The target is tRNA pseudouridine(55) synthase from Branchiostoma.

Target sequence: MSPGAAVEPLSRLSRVFAVHKPVGWTSADVVRKIRAVLCTEMRSRGAQVKLRSIKLGHGGTLDCRAAGVLVLGLGKGTKQLHNLLNTTQKRYIAEGLLGKATDTYDTGGEITEEKHFDHITEDTFRQTMDTFRGEQMQVAPIYSALKVGGERMSDRVRRGETVEPKPPRPVVVHSLELLSFNPPHFQLAVTCGAGFYVRSLVHDLGHAVDSCAHMTSLCRVQQGLFTLQQALPLERWTLPDIEAAVHI

Starting minibinder sequence: SNPGVKIDAAEFDRELAEANKEAADMKAYYERLYGEAKAAGNKAAMRLHESIYQEYVDYFKRRVRRLLERLQ

All structures and binding outcomes here are computational predictions, and none has been measured.

The first mutant is Y29K/A45T. In the starting design, the first parent, binder Tyr29 on helix 1 lies against target Gln136, Met137 and Pro170 and hydrogen bonds to the Gln136 backbone. Binder Ala45, on helix 2, touches target Thr131. The pair is predicted to be deleterious. No reliable binding mode emerges, so the cost could lie in losing the ring, enlarging the alanine or both.

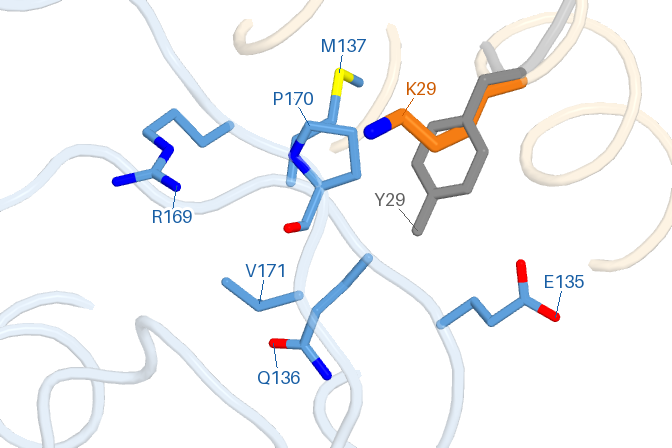
Y29K overlaid on the parent's pose, with the old side chain gray, the new one orange and target residues, including Gln136, Met137 and Pro170, blue. The close-ups each come from a single predicted structure, whose polar contacts are dashed; the discussion ignores those that don't recur across predictions.

Y29V/A45Y changes the same two positions, putting a short, branched side chain beside target Met137 and a large ring beside target Thr131. This mutant is predicted to bind worse. It cannot be placed on the target with confidence, and the effects of the two mutations cannot be separated.

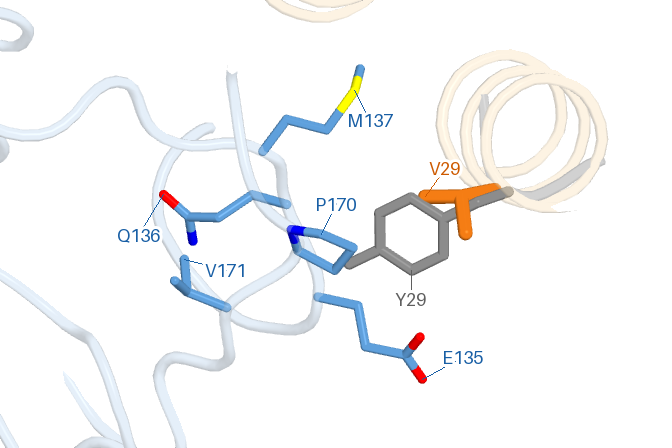
Y29V overlaid on the parent's pose, near target Gln136, Met137 and Pro170.

A45L/E55M alters two helix 2 residues, the alanine against target Thr131 and a glutamate that grazes target Val139 and Pro168. It comes out behind in the prediction. Both new side chains add hydrophobic surface, but the modelled complex is too uncertain to show where that surface goes.

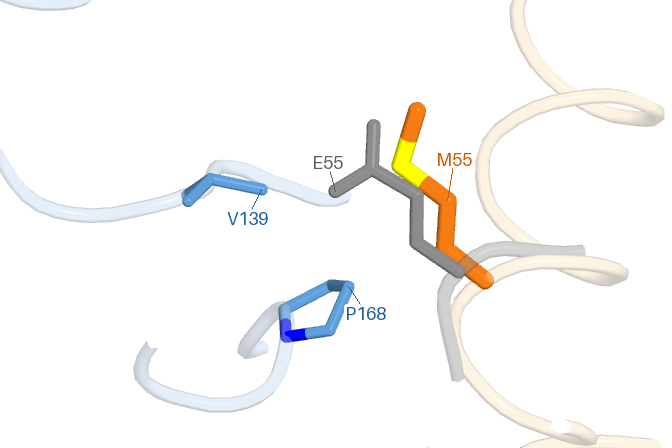
E55M overlaid on the parent's pose, beside target Val139 and Pro168.

R66N replaces an arginine near the end of helix 2 that rests against target Glu164 and forms a salt bridge with it. The mutation is predicted to destabilize the complex. There is no dependable pose to inspect, but a short, neutral asparagine cannot keep the ion pair, which may matter to this parent.

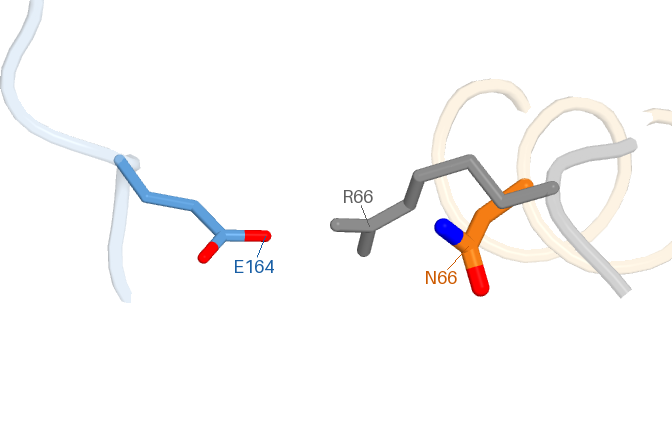
R66N with target Glu164.

E55F puts an aromatic ring in place of binder Glu55, which only brushes target Val139 and Pro168. The mutant is predicted to bind worse than the starting design. Its placement is uncertain, so contacts offer no explanation, although the rigid ring may be a poor fit for this nonpolar patch.

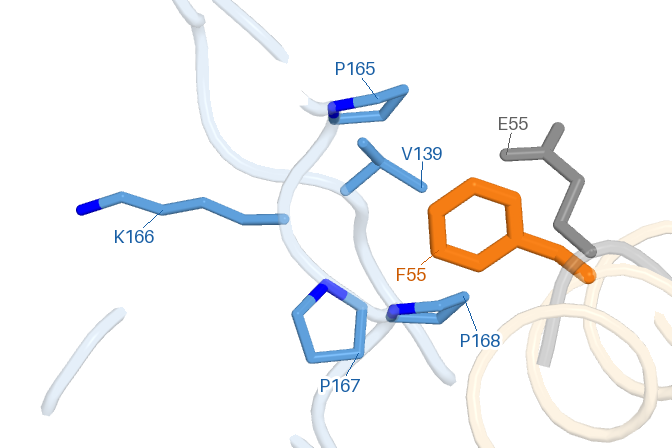
E55F overlaid on the parent's pose, near target Val139, Pro167 and Pro168.

E36R reverses the charge of a helix 1 glutamate that has no consistent contact with the target. It is predicted to be strongly beneficial and becomes the parent. Binder Arg36 forms a salt bridge with target Glu135, and binder Leu33 gains contact with target Met137. The likely reason is that an attraction replaces the repulsion between two nearby acidic side chains.

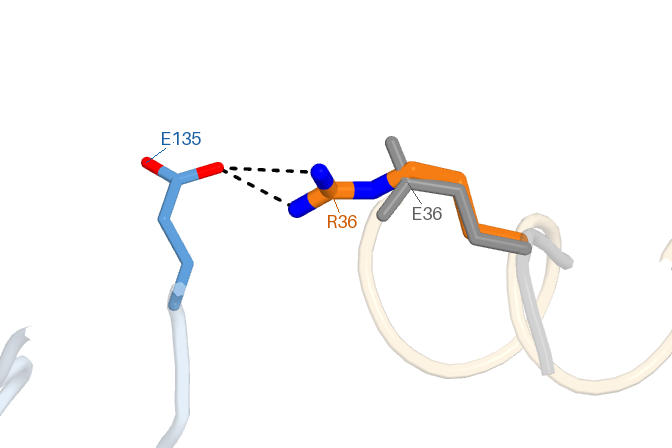
E36R with target Glu135.

R62P, made on the E36R parent, removes a helix 2 arginine that pairs with target Glu164. It comes out far behind in the prediction. Binder Pro62 makes no lasting contact with the target. Besides giving up the salt bridge, proline lacks a backbone NH for hydrogen bonding and may distort the helix.

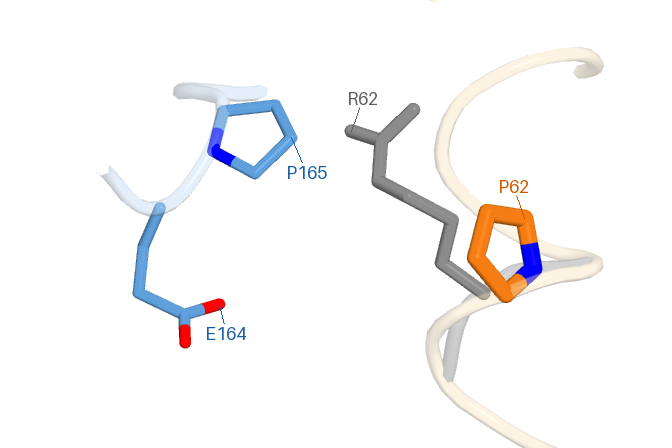
R62P beside target Glu164 and Pro165.

R36G/A45I replaces the arginine paired with target Glu135 and the alanine that now only skims target Thr131. Predicted binding is much worse, and no convincing pose is found. Glycine cannot keep the salt bridge, and both it and isoleucine favor helices less than the residues they replace, so either mutation could contribute.

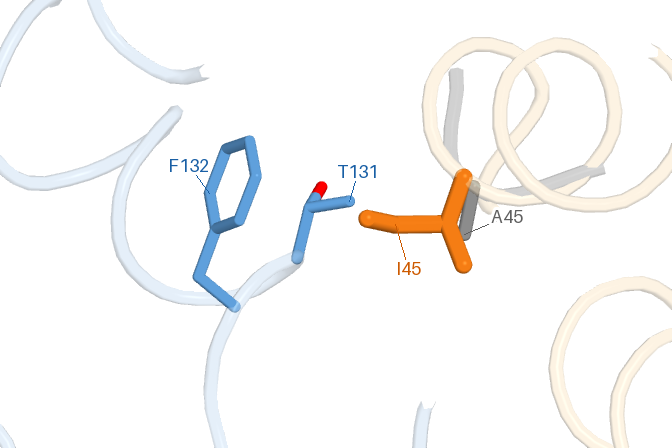
A45I overlaid on the parent's pose, beside target Thr131 and Phe132.

A45L alone enlarges binder Ala45, at the edge of contact with target Thr131. It is predicted to be deleterious. Yet the leucine reaches target Thr131, Phe132 and Ala208, and binder Ala44, Arg47 and Leu48 gain target Ala208, Asp210 and Asp204, respectively, while binder Tyr30 loses target Met137. The added contacts do not explain the result, but the bulkier residue may shift the binder into a less favorable position.

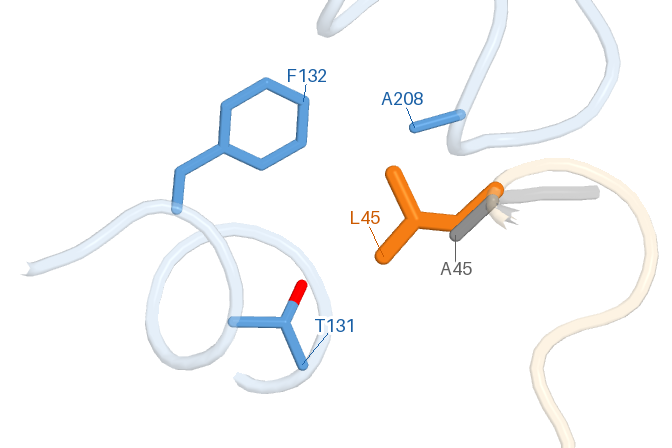
A45L with the parent overlaid on the mutant's pose, near target Thr131, Phe132 and Ala208.

N42D introduces a negative charge in the loop between the binder's helices, where Asn42 lightly touches target Thr131. The change is predicted to be neutral and is not kept. Aspartate has nearly the same shape and makes the same marginal contact, which probably leaves its charge exposed to solvent.

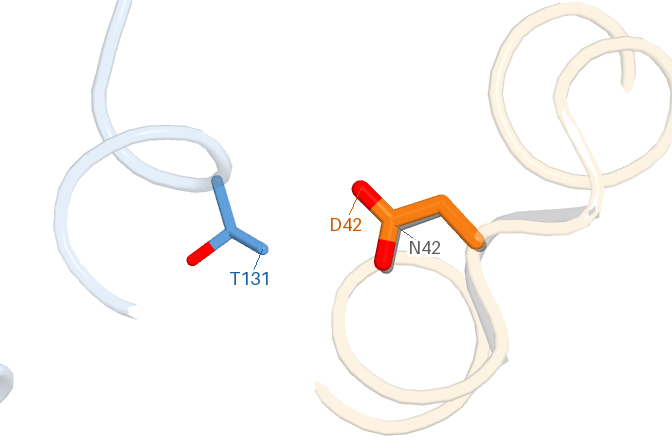
N42D with target Thr131.

N42F/E55I makes two polar positions hydrophobic: the loop asparagine near target Thr131 and the helix 2 glutamate that, in this parent, lies against target Pro168. The mutant is predicted to bind better, and both mutations join E36R in the parent. Binder Phe42 spreads across target Gln127, Thr128 and Thr131, while binder Ile55 keeps the proline contact. Elsewhere, binder Arg36 gains a hydrogen bond to the backbone of target Arg133, and binder Tyr29 lets go of target Gln136. The ring's coverage of the target helix and a nonpolar partner for the proline could both help, but neither mutation is tested alone.

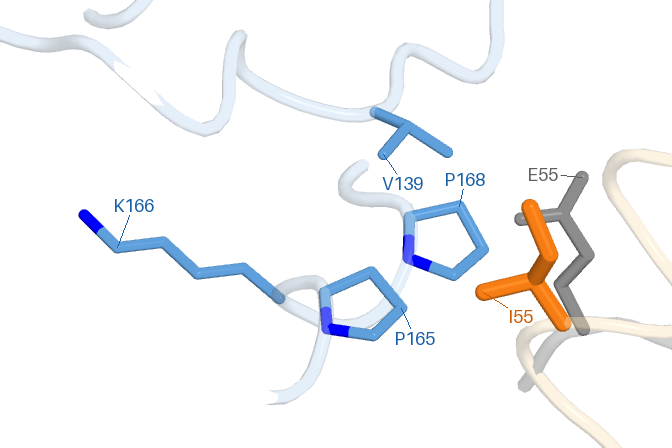
E55I near target Val139, Pro165, Lys166 and Pro168.

I52V/R62Y changes two helix 2 residues. Binder Ile52 nestles among target Met137, Val139 and Pro168, and binder Arg62 lies along target Glu164 in a salt bridge. The pair is predicted to destabilize the complex greatly. The shorter valine no longer reaches Val139, and the tyrosine meets target Pro165 instead of the glutamate. Either loss could be responsible.

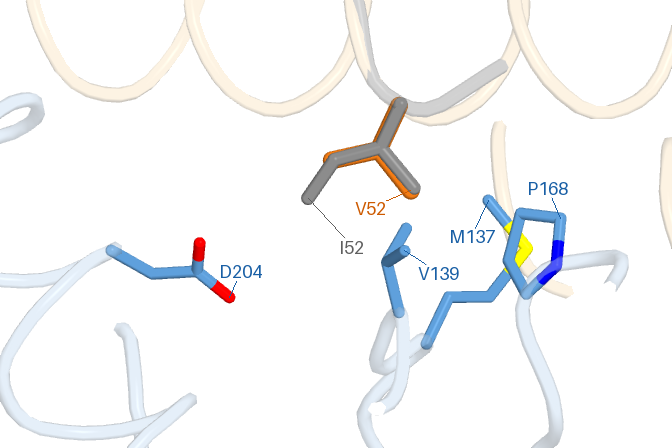
I52V among target Met137, Val139, Pro168 and Asp204.

I52L keeps the size of the side chain between target Met137, Val139 and Pro168 but moves its branch point. This mutant is predicted to bind far worse. Of those three partners, leucine retains only Met137. Binder Ala44 and Ala45 also lose target Asp210 and Ala208, respectively, although binder Tyr29 gains hydrogen bonds to the target backbone. The site appears to depend on the shape of isoleucine as well as its hydrophobicity.

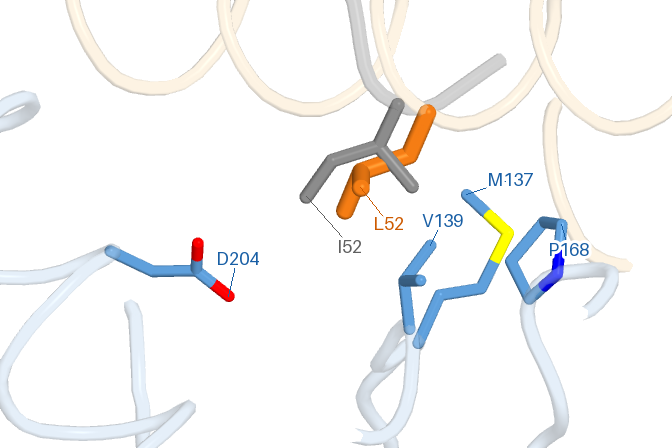
I52L among target Met137, Val139, Pro168 and Asp204.

L33M puts a longer, more flexible side chain on helix 1, where the leucine touches target Gln136 and Met137. It comes out level in the prediction, and the parent keeps leucine. The methionine turns to target Thr131, while binder Tyr29 trades target Glu135 and Pro170 for Gln136 and a hydrogen bond to the Met137 backbone. Gains and losses plausibly cancel.

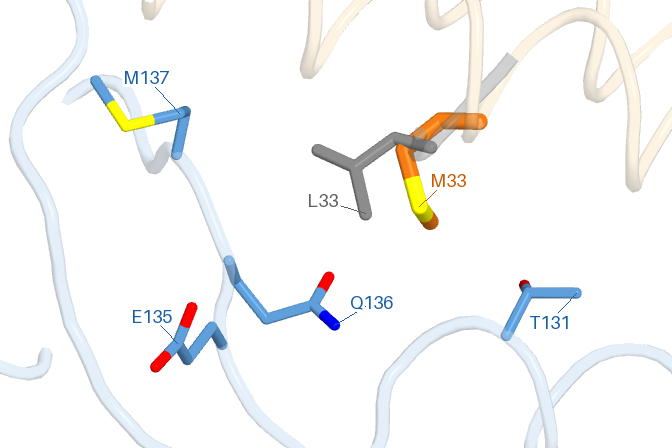
L33M near target Thr131, Glu135, Gln136 and Met137.

R62H exchanges the arginine that pairs with target Glu164 for a shorter, mostly uncharged ring. It is predicted to be strongly deleterious. Binder His62 has no stable partner on the target. The proline and tyrosine mutants also lose this salt bridge, which suggests that the reach and charge of arginine matter here.

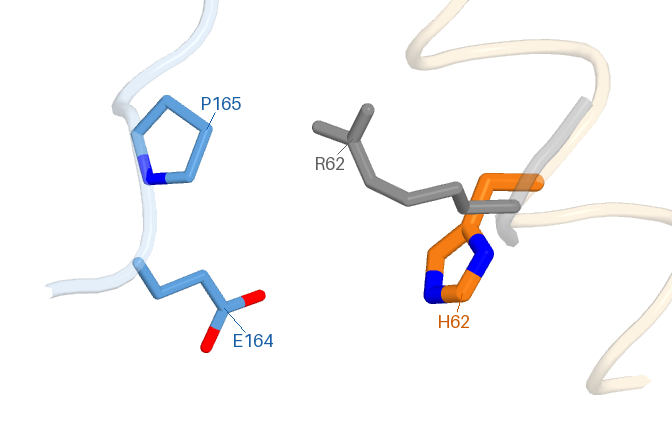
R62H beside target Glu164 and Pro165.

Y29L replaces the helix 1 tyrosine, which in this parent rests on target Glu135, Met137 and Pro170 without its original hydrogen bond. The mutation is predicted to stabilize the complex and is carried forward. Binder Leu29 touches the same residues, and binder Arg62 loses its packing against target Glu164, so the contacts do not account for the gain. Leucine may fit this surface more easily, with no hydroxyl to satisfy, while being less polar than lysine and longer than valine.

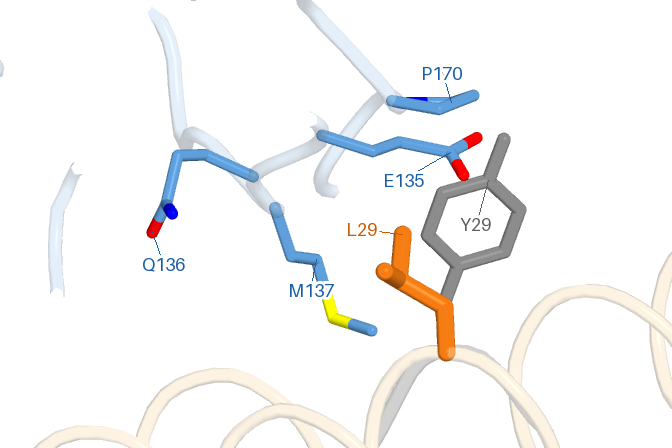
Y29L near target Glu135, Gln136, Met137 and Pro170.

A44V/A45I enlarges two alanines at the start of helix 2. Both sit against target Ala208, and binder Ala44 also touches target Asp210. The mutant falls far behind the parent in the prediction and has no trustworthy pose. Two β-branched side chains may crowd this close approach or weaken the helix.

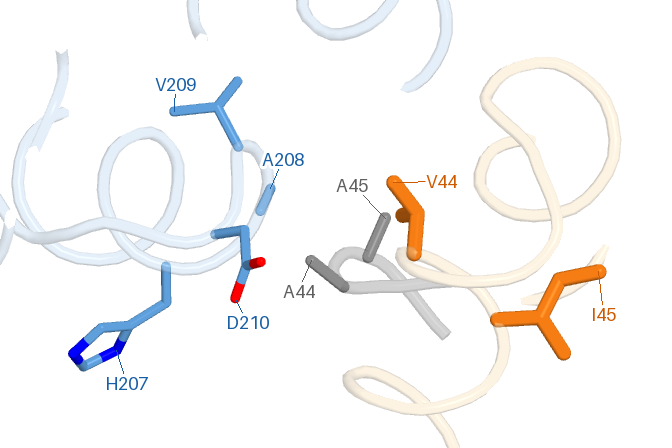
A44V/A45I overlaid on the parent's pose, beside target His207, Ala208, Val209 and Asp210.

F42Y/R66Y adds a hydroxyl to the loop ring lying on target Gln127, Thr128 and Thr131, and replaces an arginine paired with target Glu164. Together the mutations are predicted to be neutral, and the parent is unchanged. Binder Tyr42 keeps the ring's contacts, whereas binder Tyr66 makes none that persist. The lost salt bridge may matter less here than in the starting design, unless F42Y offsets the loss.

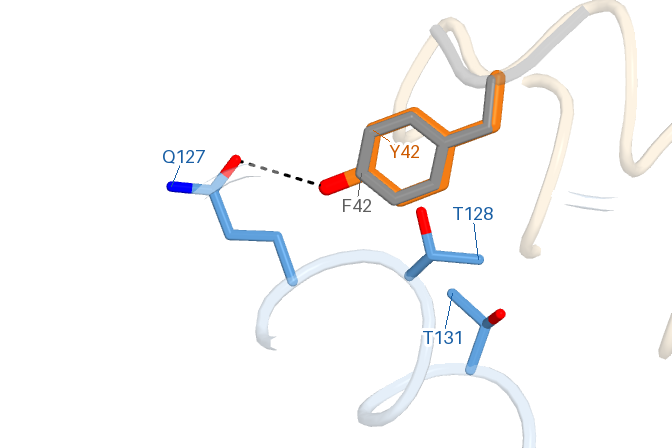
F42Y with target Gln127, Thr128 and Thr131.

The best design overall is Y29L/E36R/N42F/E55I. It is predicted to bind far better than the starting design, with a confidently modelled interface.

Final sequence: SNPGVKIDAAEFDRELAEANKEAADMKALYERLYGRAKAAGFKAAMRLHESIYQIYVDYFKRRVRRLLERLQ

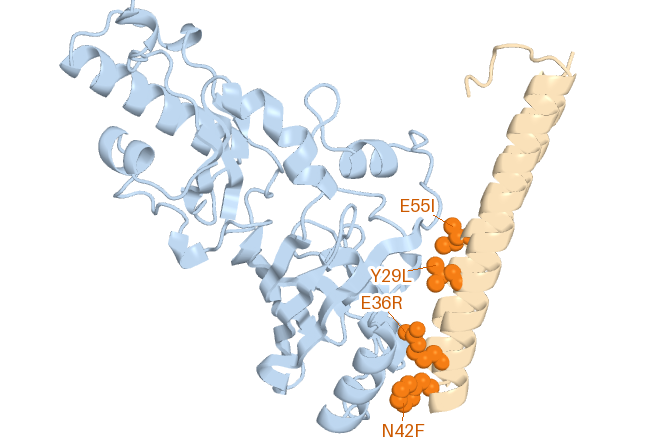
The final complex, with the target pale blue, the binder pale orange and side chains that differ from the start as orange spheres.

The predictions favor a binder that covers target Met137, Val139, Pro168 and Pro170 with well-fitted nonpolar side chains. Binder Met26, Leu29, Leu33, Ile52 and Ile55 supply these, with Tyr56 and Tyr59 lying along target Pro168 and Pro167. Binder position 52 prefers isoleucine and position 29 prefers leucine to tyrosine, while position 33 also accepts methionine. At binder position 42, either phenylalanine or tyrosine covers the target helix around Thr128.

Around this core, the predictions favor arginines facing the target's acidic residues. In the final model, binder Arg32, Arg47 and Arg66 pair with target Glu135, Asp210 and Glu164, respectively. Binder Arg36, which first pairs with target Glu135, ends up hydrogen bonded to the backbone of target Thr131 and Arg133. Binder Arg62 is not among the final model's main contacts, but every mutant lacking it is predicted to bind far worse.

The changes to avoid in the binder are glutamate at position 36, reshaping Ile52, replacing Arg62 and adding bulk at Ala45. Every mutant that enlarges this alanine comes out behind in the prediction, even the one that gains contacts by doing so.